Substitutions in an antibody against a DUF1659 protein

The target is a DUF1659 domain-containing protein from Bacillaceae, possibly a single domain of it. The site is a largely hydrophobic helical surface with neighbouring strands and loops.

Target sequence: MAQTILIDRQLRLVYDLGLNKEGKQVFKSKTYSNVKPAADSDQLMAAALILSGLQQYPLFAAERLDVNEIQN

Starting antibody Fv: VH: QVQLVQSGAEMKKPGSSVKVSCKASGGTLTYYLVDWVRQAPGQGLEWMGGIFALLDETKYAEKFQGRLTITADRATNTAYMELSSLRFEDTAIYYCARGLDDREAERIPGYWGQGTLVTVSS VL: DIVMTQSPLSLPVTPGEPASISCRSNQSLLYNNRLNFLNWYLQRPGQSPQVLIYFASNRAPGVPDRFSGSGSGTDFTLKISRVEAEDVGVYYCMQNLRAPYTFGPGTKVDIK

Computed backbone of the complex, before any changes:
Amino acid sequence: MAQTILIDRQLRLVYDLGLNKEGKQVFKSKTYSNVKPAADSDQLMAAALILSGLQQYPLFAAERLDVNEIQN
Amino acid sequence: QVQLVQSGAEMKKPGSSVKVSCKASGGTLTYYLVDWVRQAPGQGLEWMGGIFALLDETKYAEKFQGRLTITADRATNTAYMELSSLRFEDTAIYYCARGLDDREAERIPGYWGQGTLVTVSS
Amino acid sequence: DIVMTQSPLSLPVTPGEPASISCRSNQSLLYNNRLNFLNWYLQRPGQSPQVLIYFASNRAPGVPDRFSGSGSGTDFTLKISRVEAEDVGVYYCMQNLRAPYTFGPGTKVDIK
């Protein structure tokens, strides 16, 4: 019987750096691995709010990336 | 109820360093922002920087960049600040503060230490 | 940097009467169209700052209901419905939307 096993959960924060001198939108991202096994959405949002508050740029997106292994 | 207890007052010479501790009881520092804020005599409040101990993420106000280091020890539930190359104008009361317990408020400074007076004089 | 201002800077009060303190920022403090990262603190003489209000309008635990906060974006108000003698001290607004976090200059509330 095949199963999916969560082996890593990552939080990726994307910041809006505004327009460059050519008028194009620029983004910067930072990814944090191993934030918390089995962390729920509330826990991830709490971390995202803390981390984004330490930046000078506005937060554009907070993304959860799950890495799963398929096993028998 | 969370309580933050800071280390005692310090008398320092210009050019030296000071390390102030901030120990929490009744709750962990790990999942919250811990900020350091100072207040010079007769002046307002000035944010110096903060740490998210879970991920060792720090931010410093630009004027302290290069001489301020903020750390946390999760095992002892203690945050620290170290300010080097002290000047006369660094004479101030230094506070630590931890975020609130309420949802989404983990970075809002809510529980404050009693303050640590650092006096820089010749 | 986000600059915070307060008005008035000094507020003499009579116990039992209402008081109002204004705070303004040069940038919006509204996050995701719902959370204002604007907080109010009271620092009584010789004491640490005490959080009164967070997210512009939420009273912190243990804070009496005579304190209320309102406003959004760039303009915020702290109100005390009936001032008591223990309300003397300096009131600071603070933004923590983005680092560096900044405080207003303070409003000194004192008994006439």

Every structure here is computed, and every verdict on binding comes from a prediction about the interface, with nothing measured. Numbering runs sequentially along each chain, without an antibody numbering scheme. Antibody residues are marked VH or VL. Each candidate is made from and compared with the baseline, the best design so far.

What does VH L54V do in CDR-H2?

Result: It is predicted to be tolerated, and the baseline stays. Neither leucine nor the smaller valine holds a steady contact with the target, so there is probably little to gain or lose.

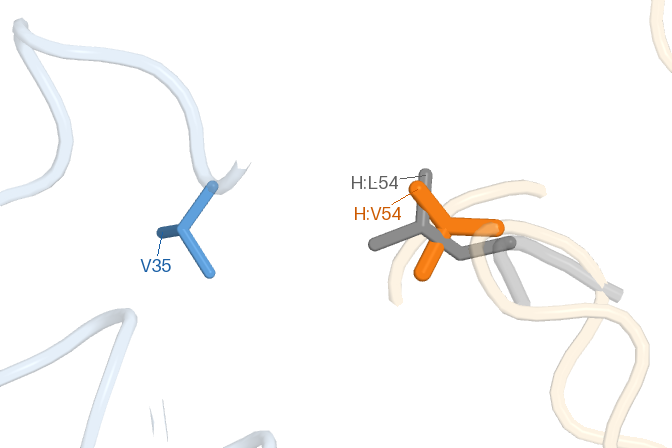
VH L54V beside target V35, with the old side chain gray, the new one orange and the target blue. Dashes in these pictures mark polar contacts in a single prediction; the description keeps to bonds found in a majority of the models.

How does VL L97R in CDR-L3 fare?

Result: Predicted binding is about the same, so leucine stays. Both side chains only graze target G53, and the added positive charge finds no partner.

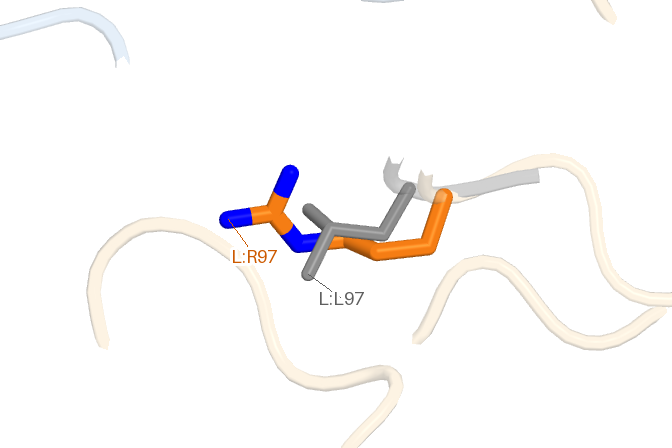
VL L97R, with no target residue close enough to be drawn.

What follows from VH R103P + VL N33G + VL N96D + VL Y101F?

Result: The set is predicted to be neutral and is not kept. Proline removes the salt bridge from VH R103 to target D42. VL F101 still lies against target G53 but lacks the hydroxyl for tyrosine's hydrogen bond to that backbone, and VH R107 loses its packing on G53. VL positions 33 and 96 have no steady target contact before or after. The lost polar bonds seem dispensable, although opposing effects could cancel.

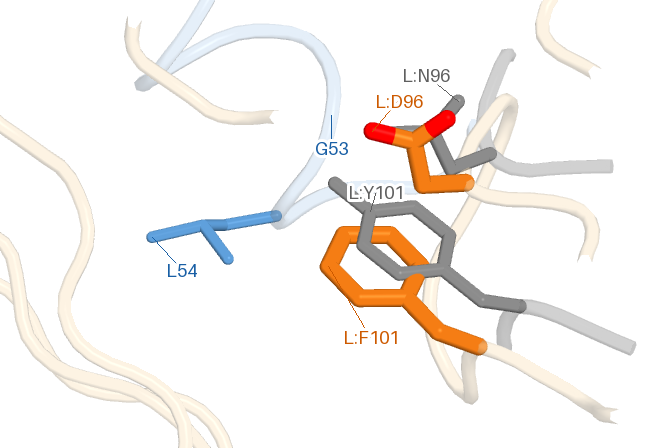
VL Y101F + VL N96D with target G53 and L54.

And VH Y31R + VH R103L + VH E106D + VL Y31L?

Result: These are predicted to be tolerated together, leaving the baseline unchanged. In CDR-H3, VH L103 trades the salt bridge for packing on target D42 and A46, while the shorter VH D106 keeps target I50 but loses A46. VH position 31 remains marginal, and VL L31 only brushes target L49, where tyrosine packed. VH E104 also loses target L49, and VH R107 loses G53. These peripheral contacts appear to have some slack.

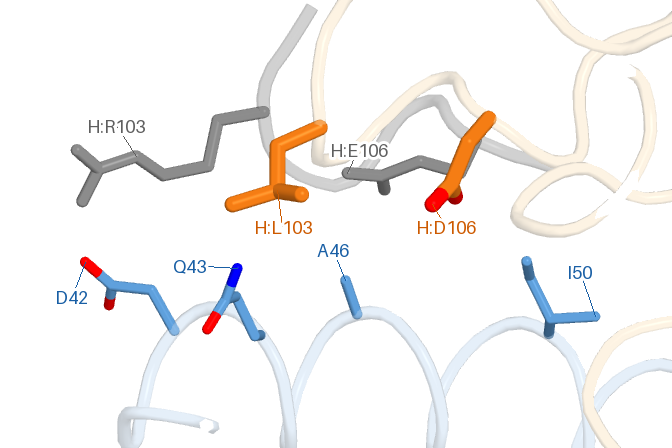
VH E106D + VH R103L with target D42, Q43, A46 and I50.

What is the effect of VH L33I in CDR-H1?

Result: Little change in binding is predicted, and leucine is retained. Isoleucine covers the same target residues, I50 and L54, as suits a hydrophobic side chain of equal size. Other contacts shift: VH R107 gains a hydrogen bond to target S52, and the backbone bond of VL A99 moves from target G53 to Q55, while the salt bridge to D42 disappears.

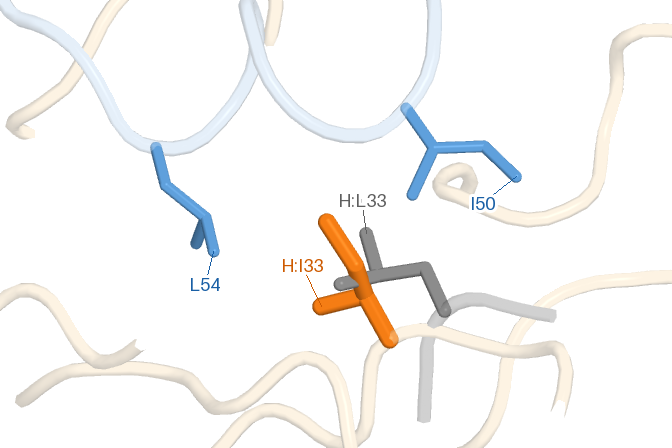
VH L33I with target I50 and L54.

How does VH Y31W + VH L33I + VH F52W + VL R98K compare?

Result: It is predicted to impair binding severely and is dropped. No reliable pose emerges, so the new contacts are unknown. In the baseline, VH F52 rests on target A47, I50 and L51, VL R98 bonds to the backbone of target Q56, and VH Y31 is marginal. Since VH L33I was tolerated alone, suspicion falls on the other substitutions or their combination.

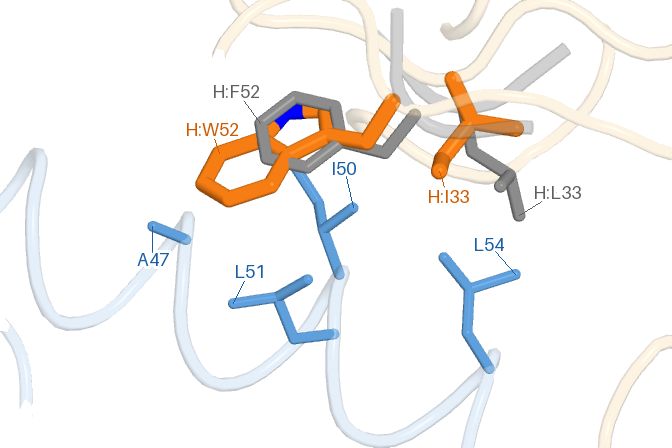
VH F52W + VH L33I with target A47, I50, L51 and L54.

What happens with VH E106L?

Result: The substitution is predicted to be tolerated, and glutamate stays. Leucine keeps the contact with target I50 but loses A46, and VH E104 slips off target L49. The glutamate has no salt bridge to the target, which suggests that its charge matters little here.

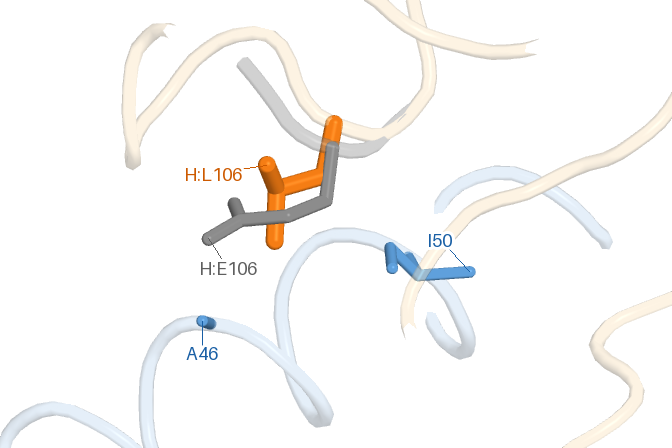
VH E106L with target A46 and I50.

What does VH R103Y do?

Result: It is predicted to improve binding and becomes the baseline. The salt bridge to target D42 goes, and tyrosine makes no steady target contact in this model, so the contacts do not explain the gain. Together with the proline and leucine candidates, it suggests that this salt bridge contributes little.

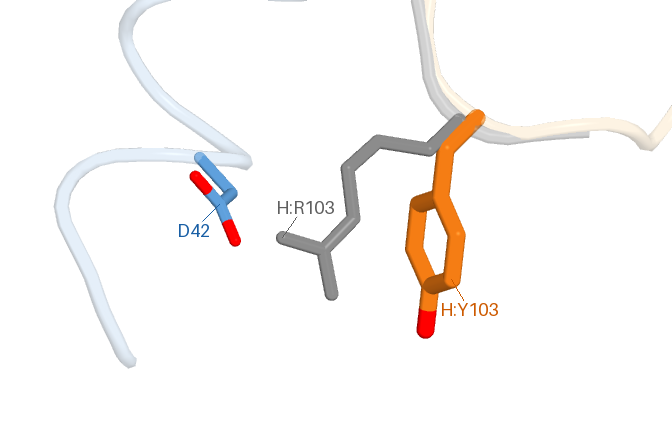
VH R103Y with target D42.

What comes of VH F52V + VH E57R + VH R107K + VL F37V?

Result: The combination is predicted to be highly damaging, and the baseline stands. There is no dependable pose to inspect. Valine offers less surface to the target helix than VH F52. Arginine puts a positive charge where VH E57 pairs with target K30, and lysine may not reproduce the bond from VH R107 to the backbone of target L49. VL F37 only skims that leucine. No single substitution can be blamed.

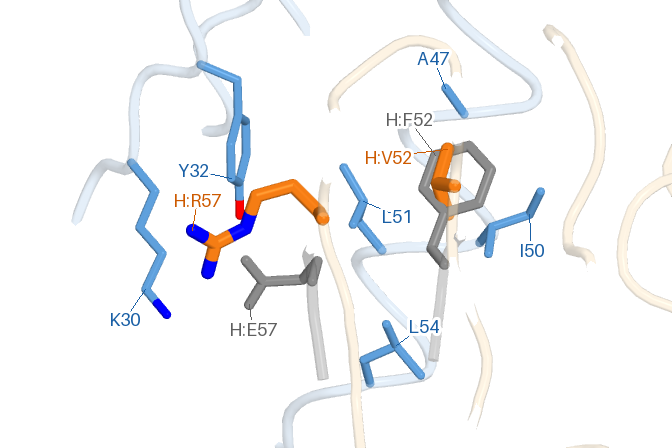
VH E57R + VH F52V with target K30, Y32, A47, I50, L51 and L54.

How does VH L33N fare?

Result: It is predicted to impair binding sharply and is set aside. The model finds no convincing pose. Leucine and isoleucine both sit against target I50 and L54, where a polar amide would probably give up water without finding hydrogen-bond partners.

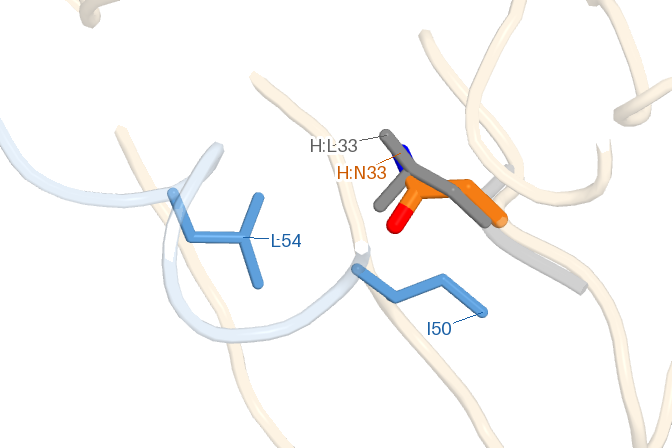
VH L33N laid onto the earlier design's pose, with target I50 and L54.

What about VH F52W alone?

Result: Predicted binding falls steeply, so phenylalanine stays. With no trustworthy pose, the cause is an inference: the larger indole probably does not fit against target A47, I50 and L51. This substitution could by itself account for the outcome of the earlier set containing it.

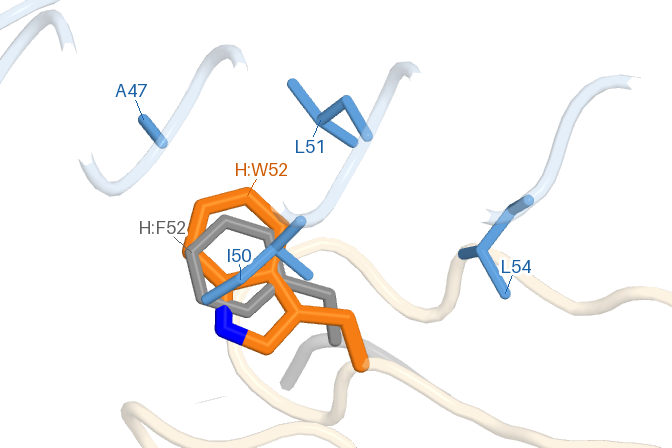
VH F52W with target A47, I50, L51 and L54.

What follows from VH F52I + VH E106G + VH R107Q + VL Y31H?

Result: The set is predicted to be very damaging and is not carried forward. Its pose is unresolved. All the replaced residues lie on the target helix: VH F52 on A47, I50 and L51, VH E106 on I50, VH R107 on L49, I50 and G53, and VL Y31 on L49. Shrinking or reshaping them together plausibly undoes the fit, but their separate effects are unknown.

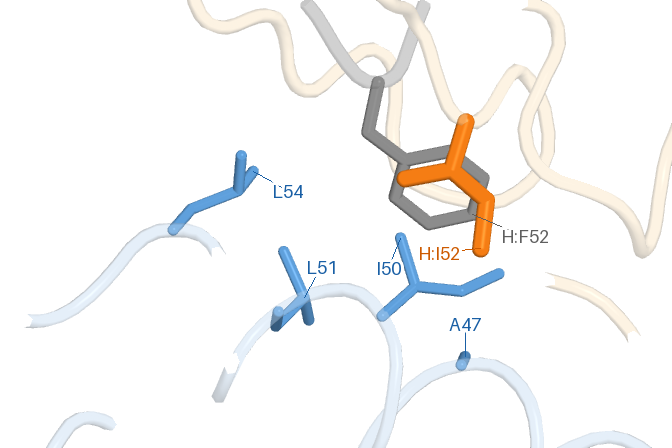
VH F52I with target A47, I50, L51 and L54.

How does VH E106I compare?

Result: It is predicted to impair binding greatly, and glutamate remains. No credible pose replaces the one in which glutamate meets target I50. Hydrophobicity alone is an unlikely cause, because leucine was tolerated, albeit on the earlier baseline. Isoleucine branches next to the backbone, unlike glutamate, aspartate or leucine, and may distort CDR-H3.

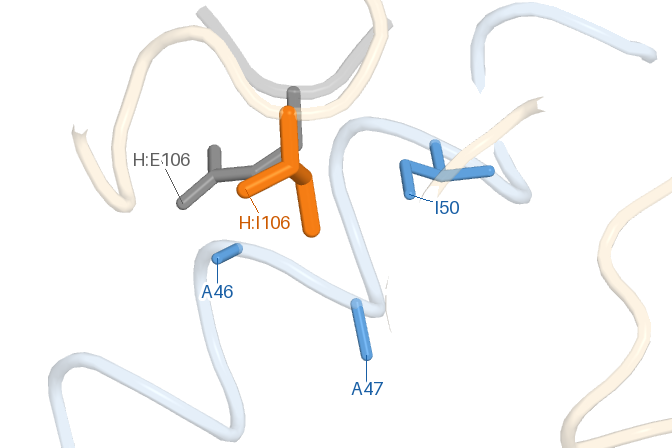
VH E106I with target A46, A47 and I50.

What is the effect of VH L55F in CDR-H2?

Result: It is predicted to be advantageous and joins VH R103Y in the baseline. Phenylalanine meets the same target residues as leucine, Y32 and L51, and its broad ring may fill the space between strand and helix better. Elsewhere, VH Y31 gains a hydrogen bond to target K36, while VL R98 loses its bond to the backbone of target Q56.

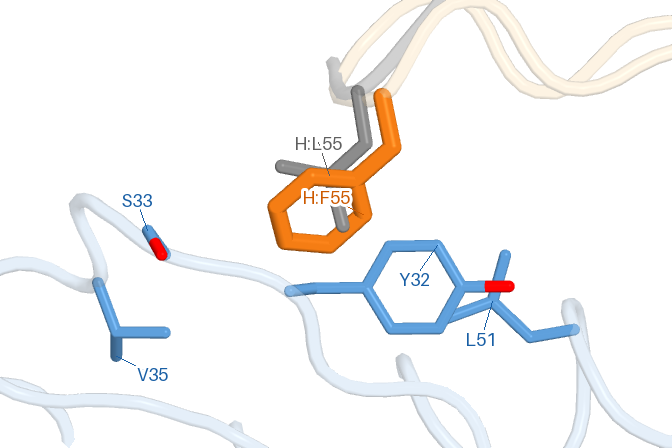
VH L55F with target Y32, S33, V35 and L51.

What does VH L33N do on this baseline?

Result: Again it is predicted to be severely damaging and is discarded. No reliable pose forms, so VH F55 apparently cannot make up for losing the leucine against target I50 and L54.

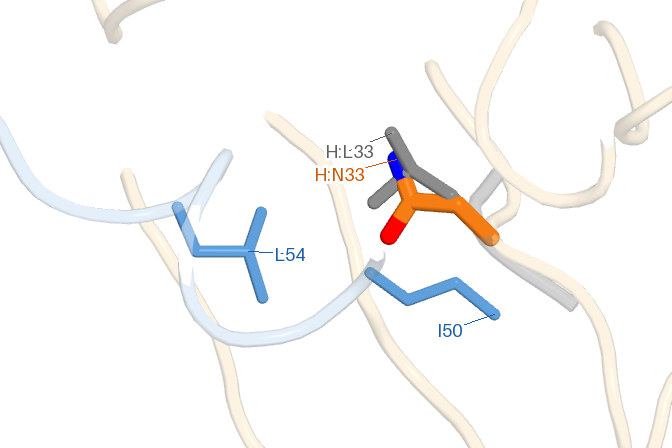
VH L33N with target I50 and L54.

What comes of VH Y31N + VH F52L + VL F37W + VL Y101F?

Result: The set is predicted to improve binding and becomes the baseline. VH L52 keeps phenylalanine's contacts with target A47, I50 and L51, and nearby VH F55 now reaches target L11, perhaps because the smaller residue lets the loop settle. VL F101 gives up the hydrogen bond to target G53 but packs on both G53 and L54. VH N31 loses the bond to target K36, and VL W37 has no steady target contact. The credit belongs to the set as a whole.

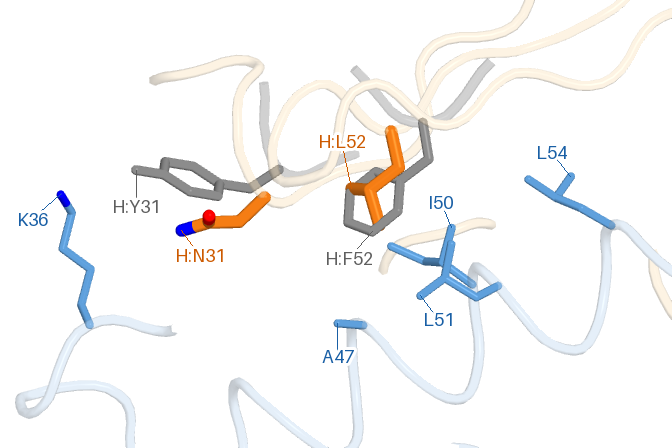
VH F52L + VH Y31N with target K36, A47, I50, L51 and L54.

The best design overall carries VH Y31N + VH F52L + VH L55F + VH R103Y + VL F37W + VL Y101F. It is predicted to bind far better than the start, with a confidently modelled interface in which VH Y103 now rests on target D42 and VH F55 also touches target V35.

Final antibody Fv: VH: QVQLVQSGAEMKKPGSSVKVSCKASGGTLTNYLVDWVRQAPGQGLEWMGGILALFDETKYAEKFQGRLTITADRATNTAYMELSSLRFEDTAIYYCARGLDDYEAERIPGYWGQGTLVTVSS VL: DIVMTQSPLSLPVTPGEPASISCRSNQSLLYNNRLNWLNWYLQRPGQSPQVLIYFASNRAPGVPDRFSGSGSGTDFTLKISRVEAEDVGVYYCMQNLRAPFTFGPGTKVDIK

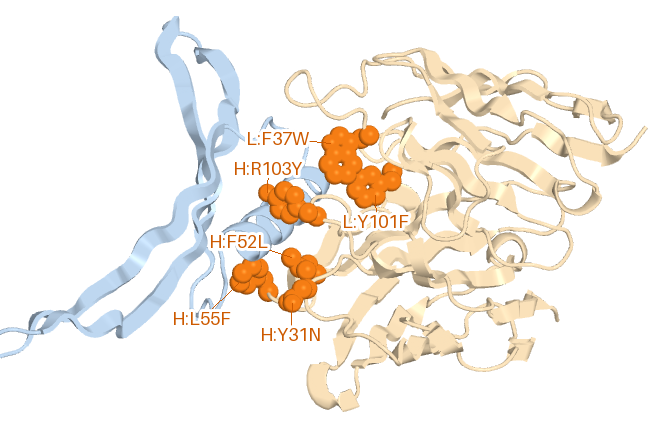
The final complex, with the target pale blue, the antibody pale orange and side chains that differ from the start as orange spheres.

The predictions favor well-fitted hydrophobic cover for target I50, L51 and L54. That means leucine or isoleucine at VH 33, leucine or phenylalanine at VH 52, and phenylalanine at VH 55 against target Y32 and L51. They also prefer tyrosine to arginine at VH 103, and accept phenylalanine at VL 101.

The best model retains the salt bridge from VH E57 to target K30, and the bonds from VH R107 and VL A99 to the backbone of target L49 and G53, respectively. These are sensible to keep, though none is tested alone. The predictions argue against asparagine at VH 33, tryptophan at VH 52 and isoleucine at VH 106. Valine and isoleucine at VH 52 deserve caution, since they appear only in sets predicted to be damaging.